Biochemist: The target is a ferredoxin from Pseudomonadota: MSIHKMIALHPDVGEDFNETLATAARHAMFCAEMCTSCGDACVAEAMDMAQCIRSCLDCADVCAATGRLAIRRTGQNIETLRLMLESCARVCELCAEECARHEHEHCRLCAEMCRECAADCRRAIPTVQ

The starting nanobody, numbered sequentially along its chain, is: QWQLVESGGGLVQAGGSLRLSCTASGRNFRIYSMGWYRQTAGNEREWVAYISFTGSTEYADSVKGRFTISRDNAKNTVYLQMNSLKPEDTAVYYCAAGAGGLGGSYDEDDWDSWGQGTPVTVSS

Predicted complex (target, then binder):
Amino acid sequence: MSIHKMIALHPDVGEDFNETLATAARHAMFCAEMCTSCGDACVAEAMDMAQCIRSCLDCADVCAATGRLAIRRTGQNIETLRLMLESCARVCELCAEECARHEHEHCRLCAEMCRECAADCRRAIPTVQ
Amino acid sequence: QWQLVESGGGLVQAGGSLRLSCTASGRNFRIYSMGWYRQTAGNEREWVAYISFTGSTEYADSVKGRFTISRDNAKNTVYLQMNSLKPEDTAVYYCAAGAGGLGGSYDEDDWDSWGQGTPVTVSS
């Protein structure tokens, strides 16, 4: 069972299934999970991780909202979707930069996912018309 | 966009072994879960094995105990070691990649990318 199949069954989606946007939505939702877990893991570390925690929590919120927007197909809320994709890409880049400053494996994995999510959001922007 | 290339297929006698490789070129292999599928003529692709981005594995019942999936993140490569091969293992084997954990369904639509396949023939 996949979100891909659910979107493909949407009444307003016919032959024009936007796979690039669906991929960005799925990766944004996963990135939100990764950032939430990494932020929580940073709280458990013995050293001061305050900035990484903030960055992860901000990124998680933006990614979750973006993922929810990017799976919907009704209406023409294109400007809101583009703004969120742009914001999500930039916030993910900032989060990746912060997480990459730390050697904890959870930070390194989170940074890698944020880079992928940012790239996916940027690829999706020109497809949203 | 990244690319997946399978290799290691061929002809082998029943009871023999093969090791398939799937090398990813491009991005962040470490965040990708990997899968192996196989397809016989006239049938849909059948899930064979899964390895998560953290190394957890699952297998189809038909291959448990005979096949082993593994990954080498330094080489951007996932492997399928196939032992005690049977004629019913004859198929084209495909590698698949998807970011994050994929959960227990393993539908073809859940994967982000696919390789082009490597044929395996097991003769009696």

Structural biologist: All the structures and effects on binding we discuss are computed, with none measured.

Biochemist: What happens with Ser105Arg and Asp109Asn together, in the binder's CDR3 loop?

Structural biologist: The pair is predicted to destabilize the complex. Originally, Ser105 hydrogen-bonds to the backbone of target Met1, while Asp109 grazes target Ser2, His4 and Lys5. The variant cannot be placed reliably on the target. Making the loop more positive near Lys5 may be unfavorable, but the two mutations' effects cannot be separated.

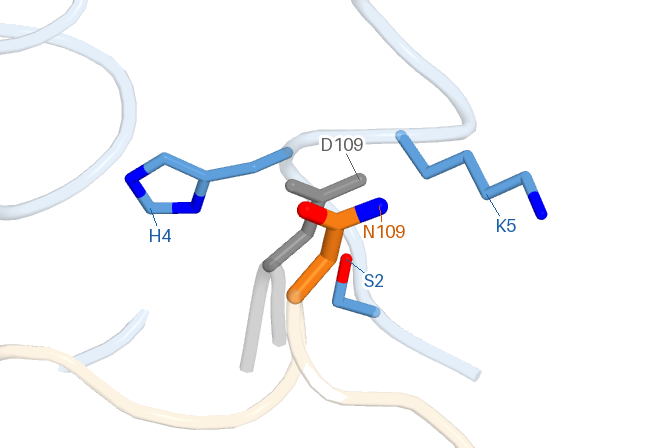
Binder Asp109Asn, with the old side chain in gray, the new one in orange, and target Ser2, His4 and Lys5 in blue. Throughout, dashed lines are the polar contacts of just the one model drawn; the text goes by what most predictions agree on, which may be fewer bonds.

Biochemist: And Gly100Ile, in the same loop?

Structural biologist: The modelled interaction gets weaker. Gly100 only brushes target Phe30, and with isoleucine no dependable binding arrangement emerges. A branched side chain may not fit here, or the loop may need glycine's backbone freedom.

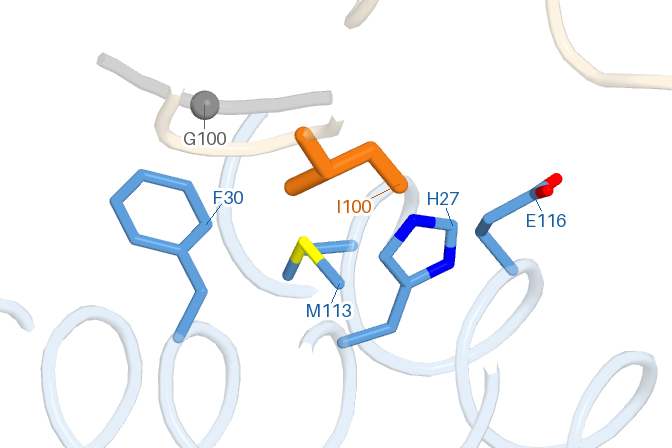
Binder Gly100Ile with target His27, Phe30, Met113 and Glu116.

Biochemist: What does Tyr32Thr do in CDR1?

Structural biologist: It is predicted to impair binding. Tyr32 donates a hydrogen bond to target Glu116. Threonine also has a hydroxyl but is probably too short to reach, although the variant's placement is too uncertain to confirm that.

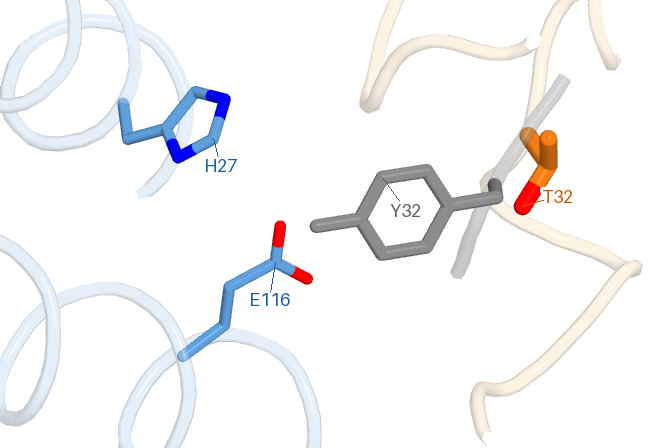
Binder Tyr32Thr with target His27 and Glu116.

Biochemist: Back in CDR3, how does Gly100Glu fare?

Structural biologist: The modelled interface deteriorates. Glycine's light contact with target Phe30 gives way to no clearly defined arrangement. Since both a hydrophobic and a charged replacement do worse, I suspect limited space or backbone geometry matters more than polarity.

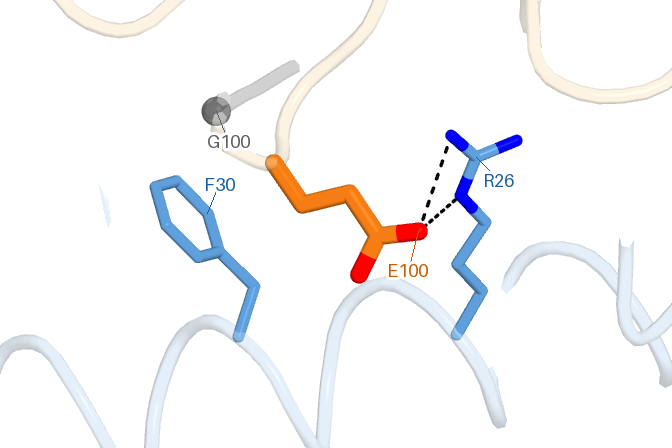
Binder Gly100Glu with target Arg26 and Phe30.

Biochemist: What about Leu102Trp with Asp112Gln, both in CDR3?

Structural biologist: Together they are predicted to destabilize the complex. Leu102 hardly meets target Arg26, but binder Asp112 forms a salt bridge with it, and also hydrogen-bonds to and rests against target His27. The new contacts cannot be assigned. Either the lost charge or tryptophan's bulk could be responsible.

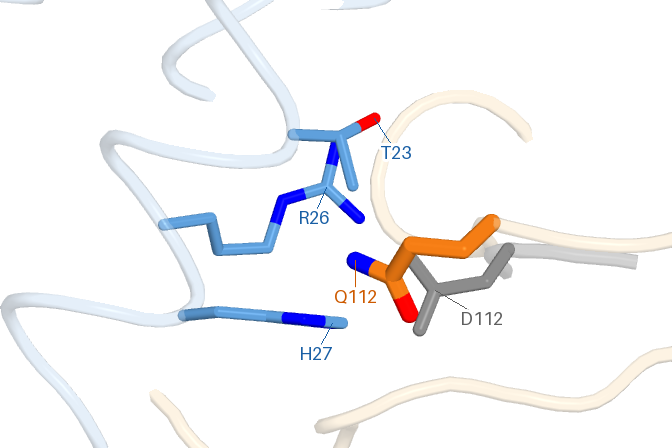
Binder Asp112Gln with target Thr23, Arg26 and His27.

Biochemist: How does Asn28Ile in CDR1 compare?

Structural biologist: It weakens the modelled interaction. Asn28 lies against target Glu112 and hydrogen-bonds to target Glu116. Isoleucine's side chain cannot donate that bond and probably suits this acidic patch poorly, though the prediction leaves its position unsettled.

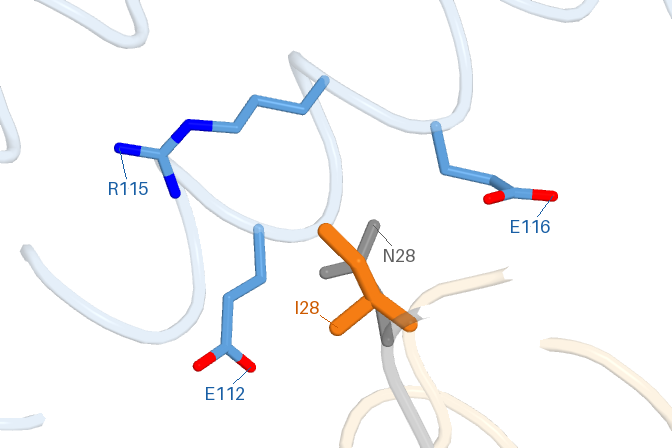
Binder Asn28Ile with target Glu112, Arg115 and Glu116.

Biochemist: And Asp112Asn alone, in CDR3?

Structural biologist: That mutation is predicted to impair binding. Aspartate engages target Arg26 and His27, whereas the asparagine variant finds no convincing fit. The two side chains are nearly the same size, which suggests that the negative charge facing Arg26 matters.

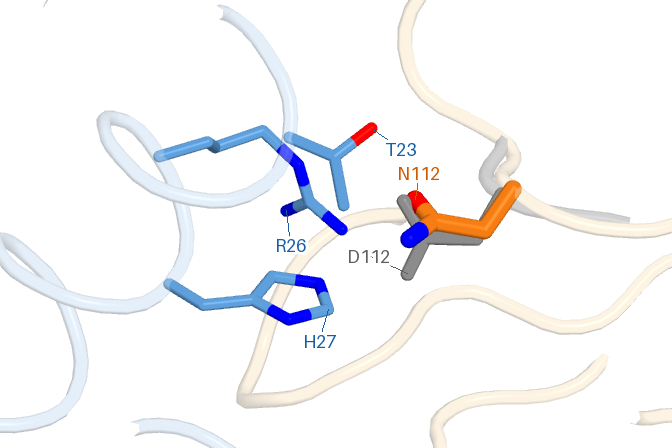
Binder Asp112Asn, laid onto the earlier design's pose, with target Thr23, Arg26 and His27.

Biochemist: What does Asp112Glu do there?

Structural biologist: The modelled interface improves, making this the best design so far. Glutamate keeps the salt bridge to target Arg26, along with the hydrogen bond and packing with His27. Its extra methylene may let the loop settle differently: binder Asp109 and Asp110 gain hydrogen bonds to target Ser2 and Met1, respectively, although binder Asn28 and Ser105 lose theirs.

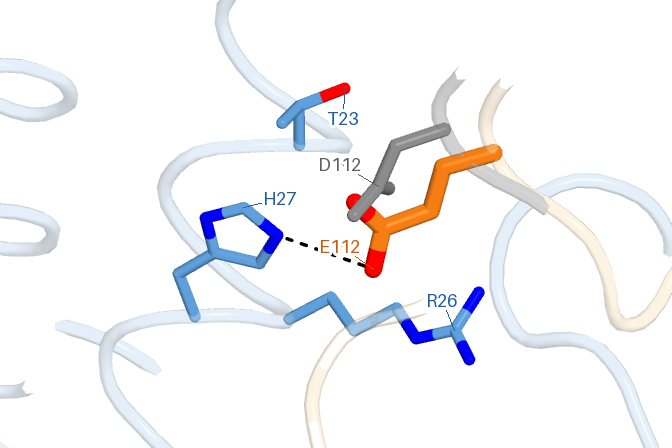
Binder Asp112Glu with target Thr23, Arg26 and His27.

Biochemist: Carrying that forward, what about Asn28Ser in CDR1 with Phe53Val in CDR2?

Structural biologist: The modelled interaction gets weaker. In the best design so far, Asn28 sits against target Glu112, and Phe53 against target Phe30. The variant has no trustworthy placement. Losing the aromatic contact is a plausible cause, but Phe53Val is not isolated here.

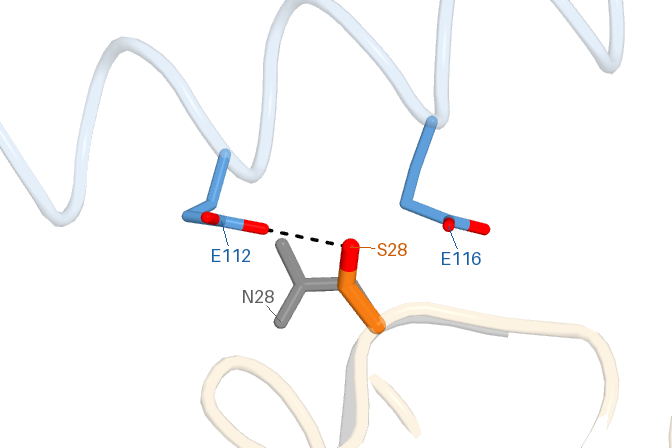
Binder Asn28Ser with target Glu112 and Glu116.

Biochemist: How does Tyr32Arg in CDR1 turn out?

Structural biologist: It is predicted to destabilize the complex severely. Tyr32 hydrogen-bonds to target Glu116, and arginine could in principle pair with that carboxylate. Yet no reliable arrangement emerges, so the contacts do not explain the loss.

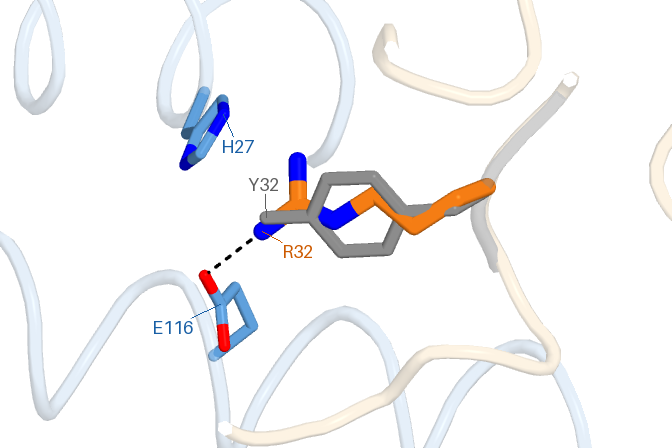
Binder Tyr32Arg with target His27 and Glu116.

Biochemist: What about Gly98Ala with Ala99Val, in CDR3?

Structural biologist: The pair is predicted to improve binding, and both mutations are kept. Gly98 has no consistent target contact, and Ala98 only skims Arg26. Ala99 rests on target His27, while Val99 also reaches Phe30 and Met113 and makes a backbone hydrogen bond to Arg26. Elsewhere, binder Asn28 regains its bond to target Glu116, and binder Arg27 loses a salt bridge to target Asp120. Fuller hydrophobic packing may explain the gain, though Ala98 could also help by stiffening the loop.

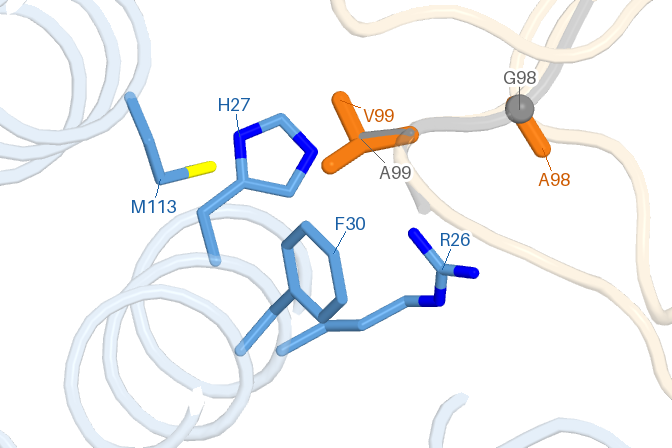
Binder Gly98Ala and Ala99Val with target Arg26, His27, Phe30 and Met113.

Biochemist: From there, what do Asn28Ser in CDR1 and Ser105Gly in CDR3 do?

Structural biologist: Predicted binding is essentially unchanged, so neither is adopted. Asn28's hydrogen bond to target Glu116 gives way to serine's faint contact with target Glu112 and Glu116. Gly105 loses Ser105's marginal contact with target Met1. Neither original side chain seems essential in this background.

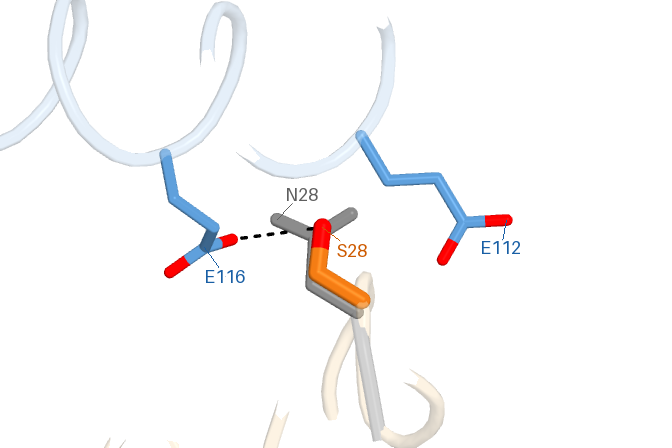
Binder Asn28Ser with target Glu112 and Glu116.

Biochemist: And Tyr32Arg, now in the design carrying Ala98 and Val99?

Structural biologist: Here it is predicted to stabilize the complex, and it joins the best design so far. Tyrosine's hydrogen bond and packing with target Glu116 become a salt bridge, while binder Asp109 and Asp110 lose hydrogen bonds to target Ser2 and Met1. The same mutation does much worse without Ala98 and Val99, so perhaps that pair seats the binder where arginine can use its charge.

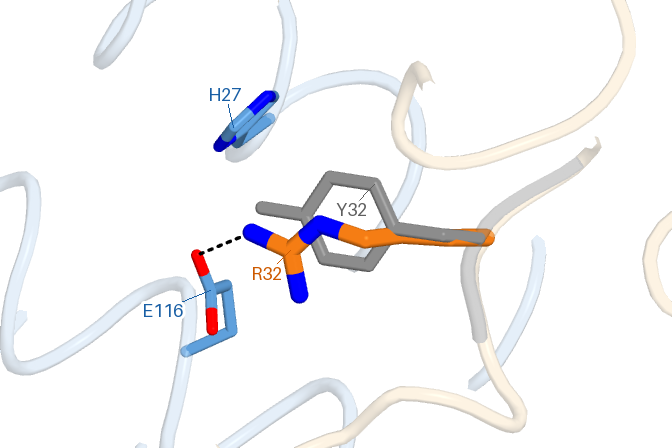
Binder Tyr32Arg with target His27 and Glu116.

Biochemist: What happens with Gly101Val and Glu112Asp in the binder's CDR3?

Structural biologist: The modelled interface deteriorates sharply. Position 101 just grazes target Arg26 either way. Aspartate retains the salt bridge to Arg26 and the hydrogen bond to target His27 but loses the packing against that ring, while binder Asp110 gains a backbone hydrogen bond to Arg26. The result fits the earlier preference for glutamate, though valine may also strain the loop. These modest contact changes do not explain so large a loss.

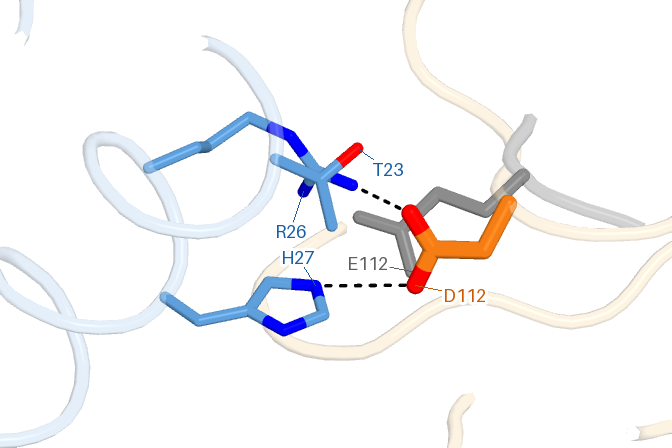
Binder Glu112Asp with target Thr23, Arg26 and His27.

Biochemist: How does Ile31Met in CDR1 fare?

Structural biologist: It is predicted to impair binding. Ile31 nestles against target Leu109, Glu112, Met113 and Glu116. Methionine keeps Leu109 and Met113 and reaches target Met34, but leaves both glutamates. Despite some new contacts elsewhere, binder Arg30 loses its salt bridge to target Glu112, and binder Val99 its packing against Met113. Isoleucine's compact, branched shape probably fits this helix surface better.

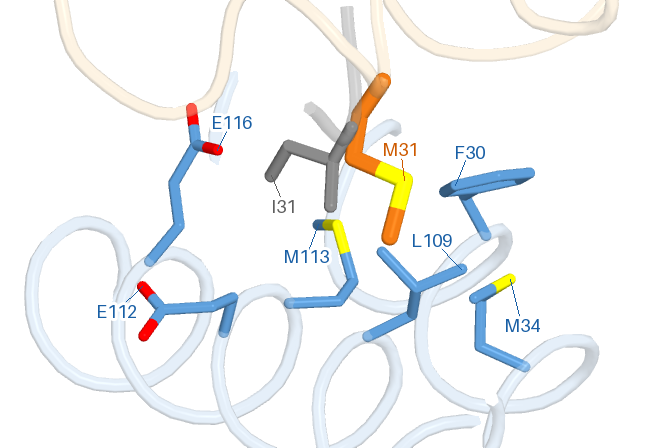
Binder Ile31Met with target Phe30, Met34, Leu109, Glu112, Met113 and Glu116.

Biochemist: Which design is best overall?

Structural biologist: The one combining Tyr32Arg, Gly98Ala, Ala99Val and Asp112Glu. Its modelled interaction is far stronger than the starting design's, with moderate confidence in the predicted interface. Its sequence is: QWQLVESGGGLVQAGGSLRLSCTASGRNFRIRSMGWYRQTAGNEREWVAYISFTGSTEYADSVKGRFTISRDNAKNTVYLQMNSLKPEDTAVYYCAAAVGGLGGSYDEDDWESWGQGTPVTVSS

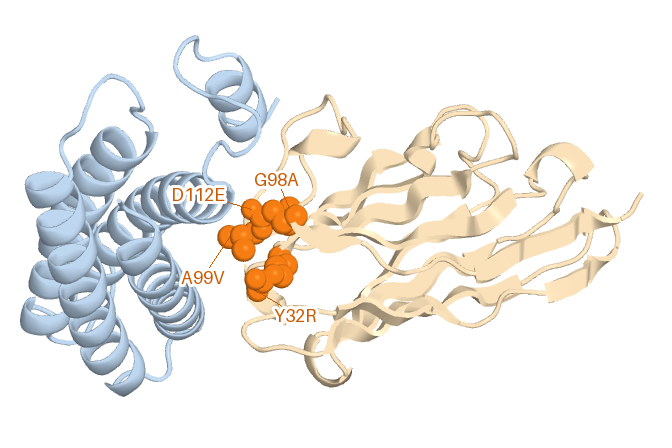
The whole final complex, with the target in pale blue, the binder in pale orange and the mutated side chains as orange spheres.

Biochemist: So what does this target want from a binder?

Structural biologist: The predictions favor hydrophobic packing flanked by complementary charges. Binder Ile31, Phe53 and Val99 cover the helical patch formed by target Phe30, Met34, Leu109 and Met113. That suggests branched aliphatic side chains at 31 and 99, the latter accompanied by Ala98, and probably an aromatic ring at 53.

At binder position 112, they favor glutamate, facing target Arg26 and His27. In CDR1, Arg30 pairs with target Glu105 and Glu112, and Arg32 with target Glu116, though Arg32 is favored only with Ala98 and Val99 present. Binder Asn28 and Asp110 add hydrogen bonds, and position 28 seems to prefer a polar residue.

The predictions argue against neutralizing or shortening the binder's acid at 112, replacing Gly100 with a large side chain, or placing isoleucine at 28, methionine at 31 or threonine at 32.